# Reshaping a nanobody against an AMP-binding enzyme C-terminal domain-containing protein

Target sequence: MTSRKKDLLIINGRNHDPQTVEWAAAEVPGLRKGNVVAFTRPGRTTEEVVIVAELRGGHAATVARQVRGHIQTKLSLPVAEVLLLVPGELPKTSSGKVRRSRTRQHYLEGTLHGGVLQAK

Starting nanobody: QVQLQESGGGLVQPGGSLRLSCAASGRTSNILNMSWFRQAPGKEREFVATANWDGGQLFYADSVQGRFTVSRDNAKNTVYLQMNSLKPEDTAVYYCAILIEYSGGGDERYWGQGTQVTVSS

Backbone model:
Amino acid sequence: MTSRKKDLLIINGRNHDPQTVEWAAAEVPGLRKGNVVAFTRPGRTTEEVVIVAELRGGHAATVARQVRGHIQTKLSLPVAEVLLLVPGELPKTSSGKVRRSRTRQHYLEGTLHGGVLQAK
Amino acid sequence: QVQLQESGGGLVQPGGSLRLSCAASGRTSNILNMSWFRQAPGKEREFVATANWDGGQLFYADSVQGRFTVSRDNAKNTVYLQMNSLKPEDTAVYYCAILIEYSGGGDERYWGQGTQVTVSS
Repeated sequence: MTSRKKDLLIINGRNHDPQTVEWAAAEVPGLRKGNVVAFTRPGRTTEEVVIVAELRGGHAATVARQVRGHIQTKLSLPVAEVLLLVPGELPKTSSGKVRRSRTRQHYLEGTLHGGVLQAK
Repeated sequence: QVQLQESGGGLVQPGGSLRLSCAASGRTSNILNMSWFRQAPGKEREFVATANWDGGQLFYADSVQGRFTVSRDNAKNTVYLQMNSLKPEDTAVYYCAILIEYSGGGDERYWGQGTQVTVSS
């Protein structure tokens, strides 16, 4: 399944399919599969990639570091922040699908705080 | 399909302690976590603490970090909240919640009725 063009992560003129990033991140042990979102935030000089995911198990700081390293290695994509949440805290549709745009909105507004386990 | 029974609330002086319990019964296979939330009058319900069921990680809101301890007894499908160094701002109805994952990947949260905690000033 591919993301629509409007959902692409455009970093330094390169297009990245957020779904490809999300699937790659989910390979890291400890993340709850299907509960990973990738999006961009404004950076000082360029857009920056943020990954938000539900942590099912493992040490939060260790898993966050592994996600960042894995995405850098597999996709040559710097990740500015990995934000790990308690399971169930990602915004979802009534059918259980994760809402990328809504998650980004909450992240930028600072309203994900109730479940944040690890920021960095 | 799932019933939650909270207990342990009450009236306590600032600086005091309370221990809340919440037992789950009914269809409780595939628990992801059990959690505590609270709601003060006129405010939105807010997260307090969670115990992940697989792996046992414990998570806390910043406002309670270092004062509250969540724990679990997987054999009894029970979560506890030890609340120490209580402050008037901790006054709220405390709700237990359980997150159940279904085959097929969906999940659903169930809520208890709540137990009142009042910290007198």

Our target was an AMP-binding enzyme C-terminal domain-containing protein. Its site lay mostly in loops, offering charged Arg32, Arg56 and Glu89, nonpolar Leu55, Val86 and Pro87, and several glycines, with Leu117 on a nearby strand.

Every complex here was modeled and every outcome predicted, with nothing measured. Residues are numbered sequentially along each chain, rather than by an antibody scheme. Each nanobody mutant was built from, and compared with, the best design so far, the incumbent.

## 1. Asp54 to Glu, Phe59 to His

We began in CDR2, where Asp54 formed a salt bridge with target Arg56 and Phe59 lay against target Val86 and Leu117. The mutant outperformed the starting design in silico and became the incumbent.

Glu54 kept the bridge and added packing against target Arg56 and Gly57. Binder His59 met target Gly114 and hydrogen-bonded to the Gly115 backbone. Either longer reach or the polar ring may have helped.

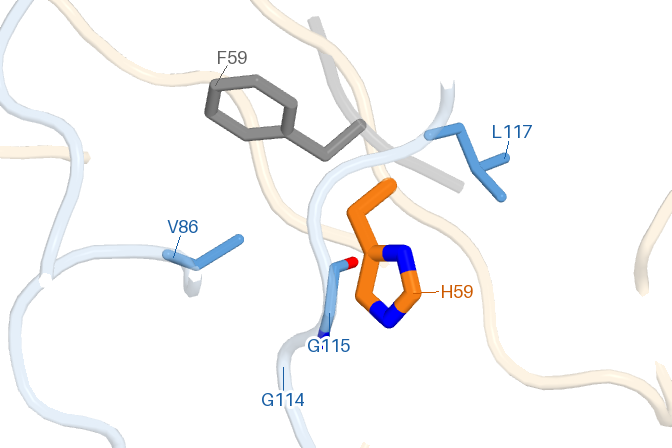
Phe59 to His, with the old side chain gray, the new one orange, and target Val86, Gly114, Gly115 and Leu117 blue. Only one of the repeated predictions is pictured each time, with dashes for its possible hydrogen bonds; only those that persist from model to model count as bonds in the text.

## 2. Asn33 to Asp

In CDR1, Asn33 hydrogen-bonded to the backbone of target Pro87. Predicted binding was far weaker with aspartate, so asparagine stayed.

Asp33 touched Pro87 without that bond, and the pose shifted. A negative charge probably sat poorly beside this nonpolar patch.

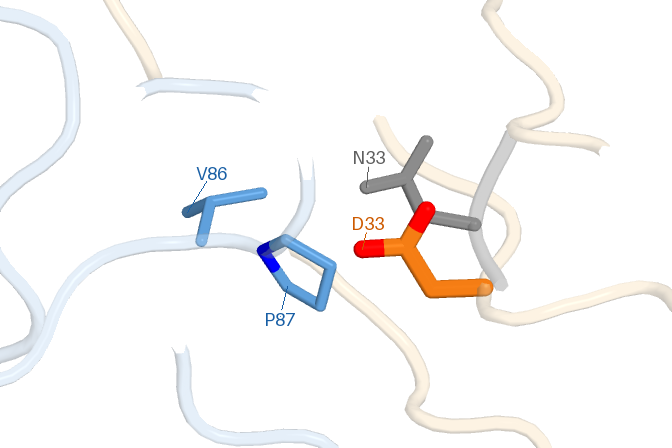
Asn33 to Asp beside target Val86 and Pro87.

## 3. Asn52 to Ile

Asn52, in CDR2, touched target Pro87 and hydrogen-bonded to the target's Leu55 backbone. Isoleucine was predicted to boost binding and was carried forward.

Ile52 rested against target Pro87 and Leu117, while binder Gln57 and His59 found new backbone partners in target Ala60 and Val116. Hydrophobic packing apparently suited this position better than the polar contact.

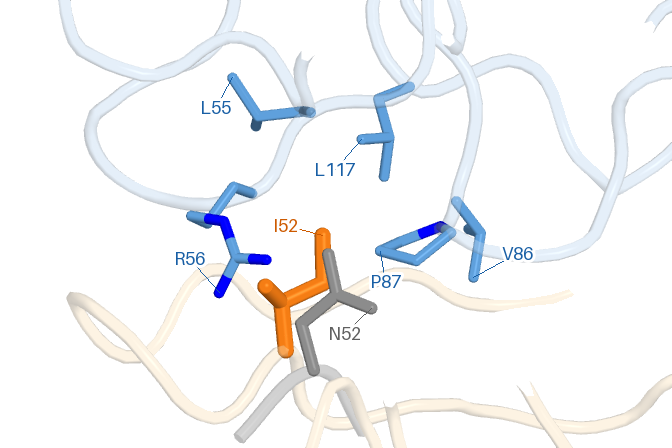
Asn52 to Ile among target Leu55, Pro87 and Leu117.

## 4. Gln57 to Ile, Gly106 to Glu

Gln57 in CDR2 contacted target Leu55 and bonded to the Ala60 backbone; Gly106 in CDR3 grazed target Arg32. This pair underperformed in silico and was dropped.

Ile57 lay against target Gly57 and Gly58 without a hydrogen bond, and Glu106 found no lasting partner. Binder Asp107 also approached target Glu54, so lost bonding or charge repulsion could have contributed.

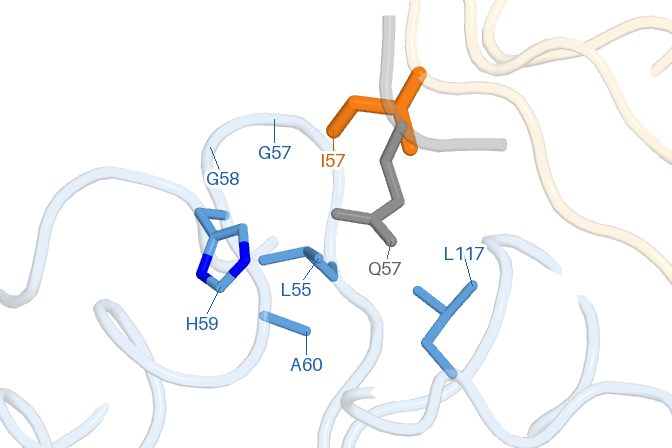
Gln57 to Ile near target Leu55, Gly57, Gly58 and Ala60.

## 5. Ser35 to Asp, Arg109 to Lys

Ser35 in CDR1 had no consistent contact, whereas Arg109 in CDR3 formed a salt bridge with target Glu89. Predicted binding was weaker, and the incumbent held.

Lys109 preserved the bridge and Asp35 brushed target Val86, but binder Leu32 and Asn33 lost, respectively, packing and a hydrogen bond with target Pro87. An acid beside valine may have been costly, though this pair could not separate the effects.

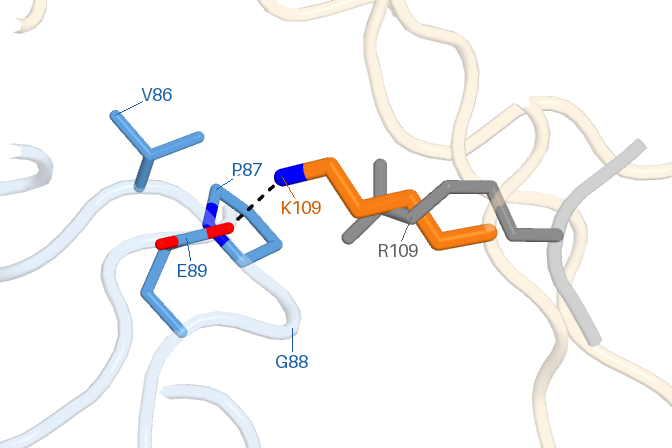
Arg109 to Lys alongside target Val86 through Glu89.

## 6. Leu32 to Tyr, Ile52 to Arg

Leu32 in CDR1 touched target Arg32 and Pro87, and Ile52 touched target Pro87 and Leu117. Together, the mutations were predicted to diminish binding sharply, and neither was kept.

Tyr32 retained leucine's partners. Arg52 bonded to the backbone of target Arg56 but brought two positive charges together, and the pose moved. Repulsion and lost nonpolar packing were plausible causes.

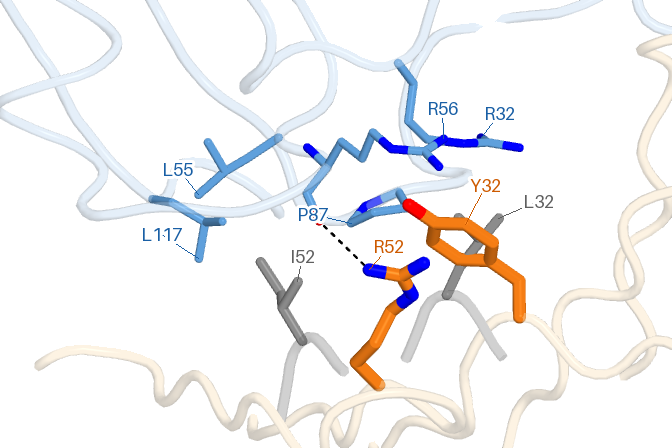
Leu32 to Tyr and Ile52 to Arg, with target Arg32, Arg56, Pro87 and Leu117.

## 7. Gly105 to Tyr, Arg109 to Trp

In CDR3, the Gly105 backbone hydrogen-bonded to target Arg32, while Arg109 paired with target Glu89. The mutant underperformed badly in silico and was discarded.

Tyr105 made no stable contact, and Trp109 only skimmed target Pro87 and Gly88. The large rings seemingly offered little in exchange for the polar interactions they replaced.

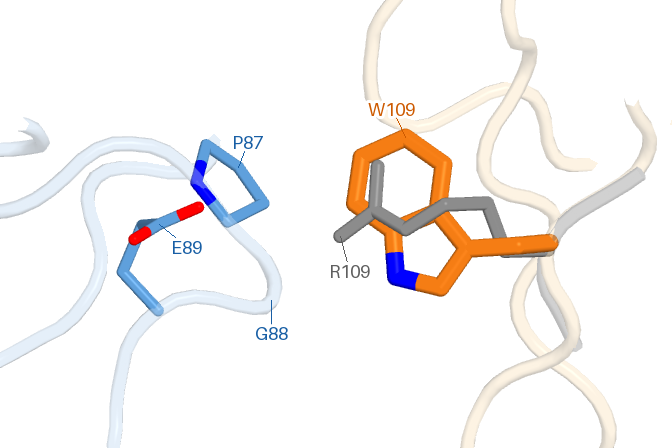
Arg109 to Trp near target Pro87, Gly88 and Glu89.

## 8. Glu54 to Trp, Glu101 to Gln

Binder Glu54 lay against target Arg56 and Gly57, and Glu101 in CDR3 bridged target Arg32 and Arg56. Predicted binding was much weaker, leaving the incumbent in place.

Trp54 kept the same neighbors, but neutral Gln101 scarcely reached either arginine. Removing acids from this positive region was the likely cost, although tryptophan's bulk could also have mattered.

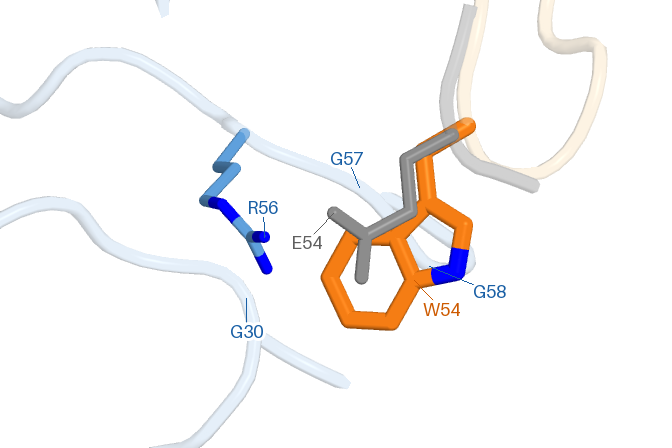
Glu54 to Trp beside target Arg56, Gly57 and Gly58.

## 9. Glu101 to Asp, Arg109 to Glu

Glu101 held both target arginines, and Arg109 held target Glu89. These mutations were predicted to diminish binding and were set aside.

The shorter Asp101 bridged only Arg56. In a shifted pose, Glu109 paired with target Arg32 but sat near the like-charged target Glu54. New pairings, including binder Glu44 with target Arg102, apparently fell short of the original network.

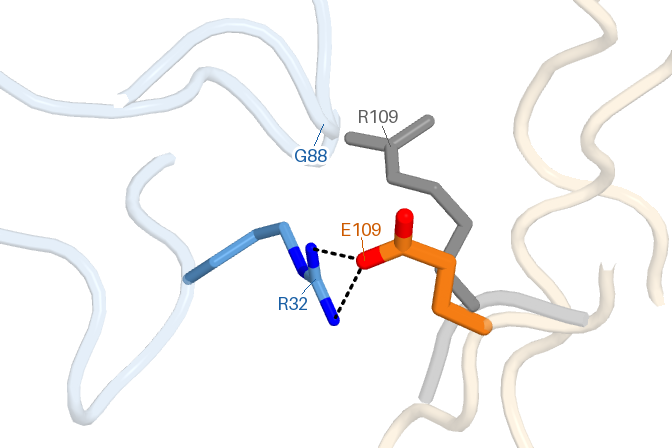
Arg109 to Glu near target Arg32 and Gly88, with the old binder laid onto the new pose.

## 10. Leu99 to Met, Arg109 to Glu

Leu99 in CDR3 rested on target Pro87, with Arg109 again bridging target Glu89. The incumbent stayed, as the mutant underperformed by a wide margin in silico.

Met99 made only glancing contact with target Pro87 and Gly88, and Glu109 had no steady partner. Charge reversal probably hurt, perhaps compounded by looser packing.

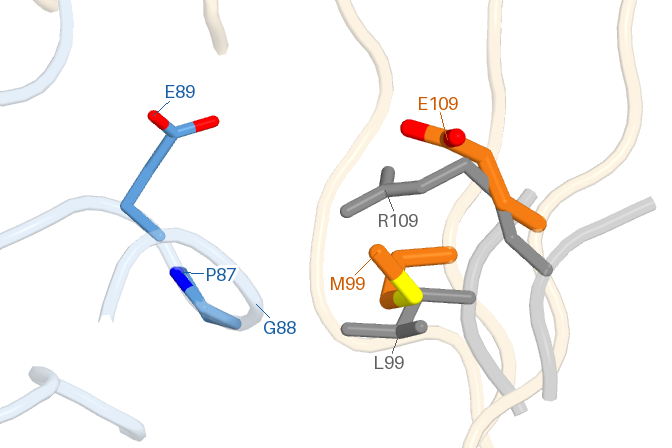
Leu99 to Met and Arg109 to Glu, with target Pro87, Gly88 and Glu89.

## 11. Leu32 to Val, Gln57 to Ser

Leu32 contacted target Arg32 and Pro87, while Gln57 reached target Leu55 and the Ala60 backbone. Predicted binding was stronger, giving us a new incumbent.

Val32 retained only Pro87. Ser57 hydrogen-bonded to the target's Gly58 backbone and touched target His59. Binder Asn33 lost its hydrogen bond, but framework Phe37 and Phe47 gained contact with target Glu89 and Val86. Smaller side chains may have let the framework settle closer.

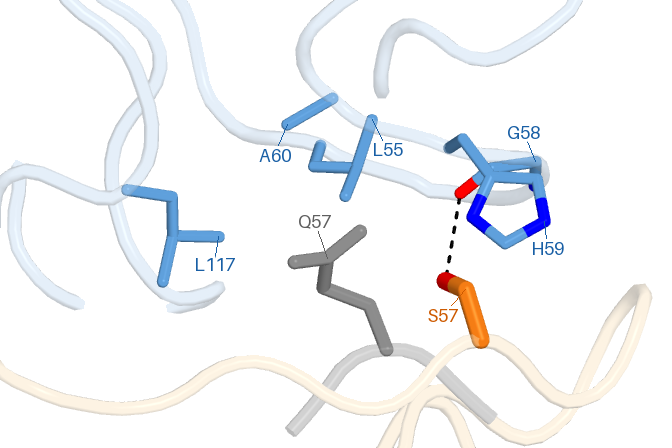
Gln57 to Ser among target Leu55, Gly58, His59 and Ala60.

## 12. Asn33 to Ser, Ser35 to Asp

Asn33 now leaned on target Pro87, and Ser35 grazed target Val86. Predicted binding was essentially unchanged, so the incumbent remained.

Ser33 kept the proline contact, Asp35 pressed against Val86, and binder Thr50 reached target Leu117. The added contacts brought no evident benefit.

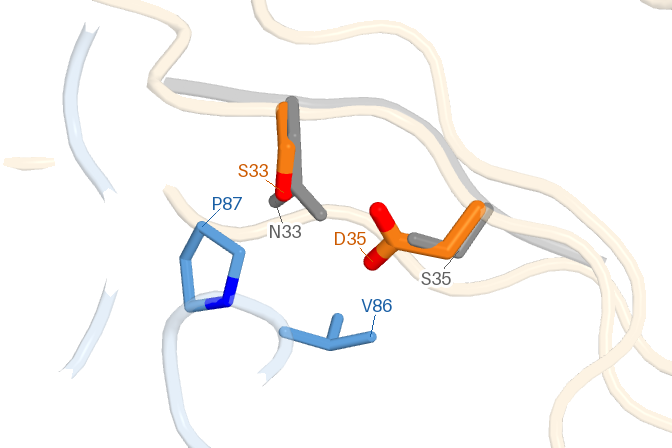
Asn33 to Ser and Ser35 to Asp beside target Val86 and Pro87.

## 13. Ser35 to Asp

Here Ser35, lightly touching target Val86, changed alone. The mutant underperformed in silico and was not retained.

Asp35 merely brushed Val86, while binder Arg109 lost its bond to the target's Pro87 backbone and its packing against Gly88. An unpaired acid seemed unfavorable here, a cost that Ser33 may have offset in the previous mutant.

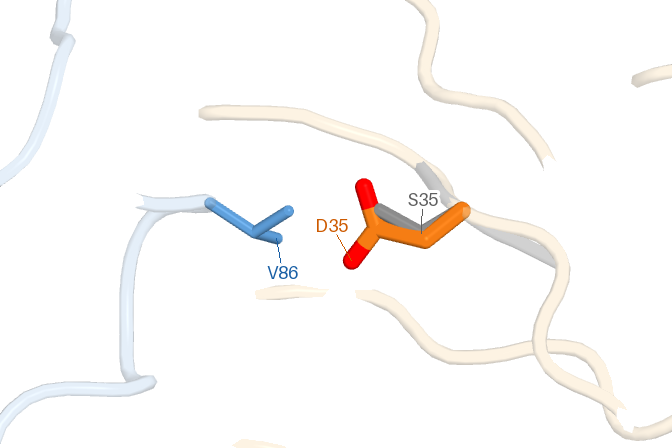
Ser35 to Asp next to target Val86.

## 14. Asn33 to Ser, Arg109 to Lys

Asn33 touched target Pro87; Arg109 bridged target Glu89 and bonded to the Pro87 and Gly88 backbone. In silico, the mutant roughly matched the incumbent, which stayed.

Ser33 still touched proline, and Lys109 kept only the salt bridge. New packing, by binder Thr50 on target Leu117 and binder Leu99 on target Gly88, may have compensated.

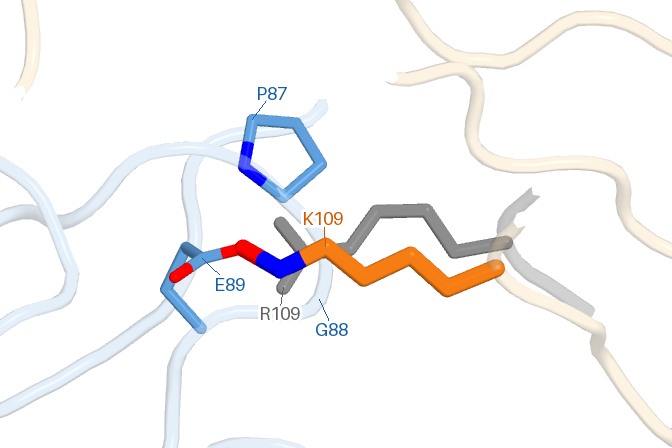
Arg109 to Lys with target Pro87, Gly88 and Glu89.

## 15. His59 to Arg, Asp107 to Tyr

Binder His59 nestled against target His59, Ala60 and Leu117, while Asp107 in CDR3 bridged target Arg32. The pair was predicted to diminish binding greatly and was rejected.

The mutant could not be placed reliably on the target, so its contacts offered no explanation. Tyrosine could not have preserved the salt bridge, but neither mutation was tested alone.

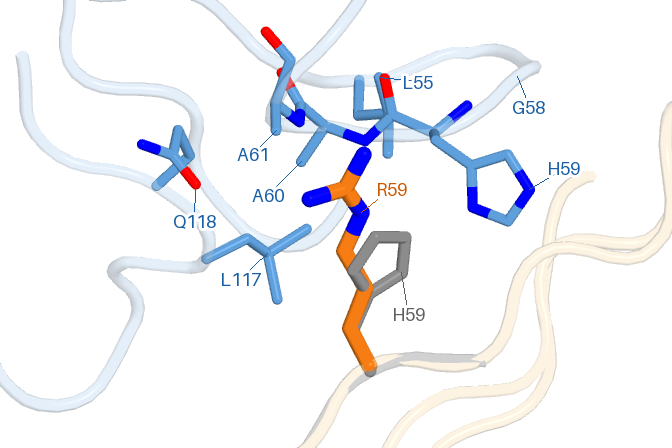
His59 to Arg near target His59, Ala60 and Leu117, with the mutant laid onto the earlier design's pose.

## What the predictions favored

The best design was mutant 11: QVQLQESGGGLVQPGGSLRLSCAASGRTSNIVNMSWFRQAPGKEREFVATAIWEGGSLHYADSVQGRFTVSRDNAKNTVYLQMNSLKPEDTAVYYCAILIEYSGGGDERYWGQGTQVTVSS

It carried Leu32 to Val, Asn52 to Ile, Asp54 to Glu, Gln57 to Ser and Phe59 to His. Its predicted binding was far stronger than the starting design's, with a confidently modeled interface.

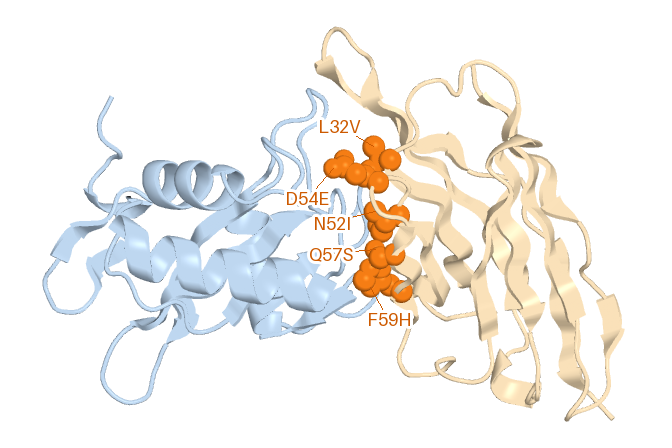
The final complex, with the target pale blue, the binder pale orange, and side chains that differ from the start as orange spheres.

So what did this target want? The predictions favored matched charges: acids at binder positions 54, 101 and 107 facing target Arg32 and Arg56, and a positive side chain at 109 facing target Glu89. They favored aliphatic residues at binder positions 32, 52 and 99 around target Pro87, supported by framework Phe47 on target Val86 and Leu117. In CDR2, the preferred combination included a small hydrogen-bonding residue at 57 and histidine at 59.

Most mutations came in pairs, so individual preferences remained tentative. Still, the predictions argued against acids at binder positions 33, 109 and usually 35, arginine at 52, and trading charged partners for bulky aromatic rings.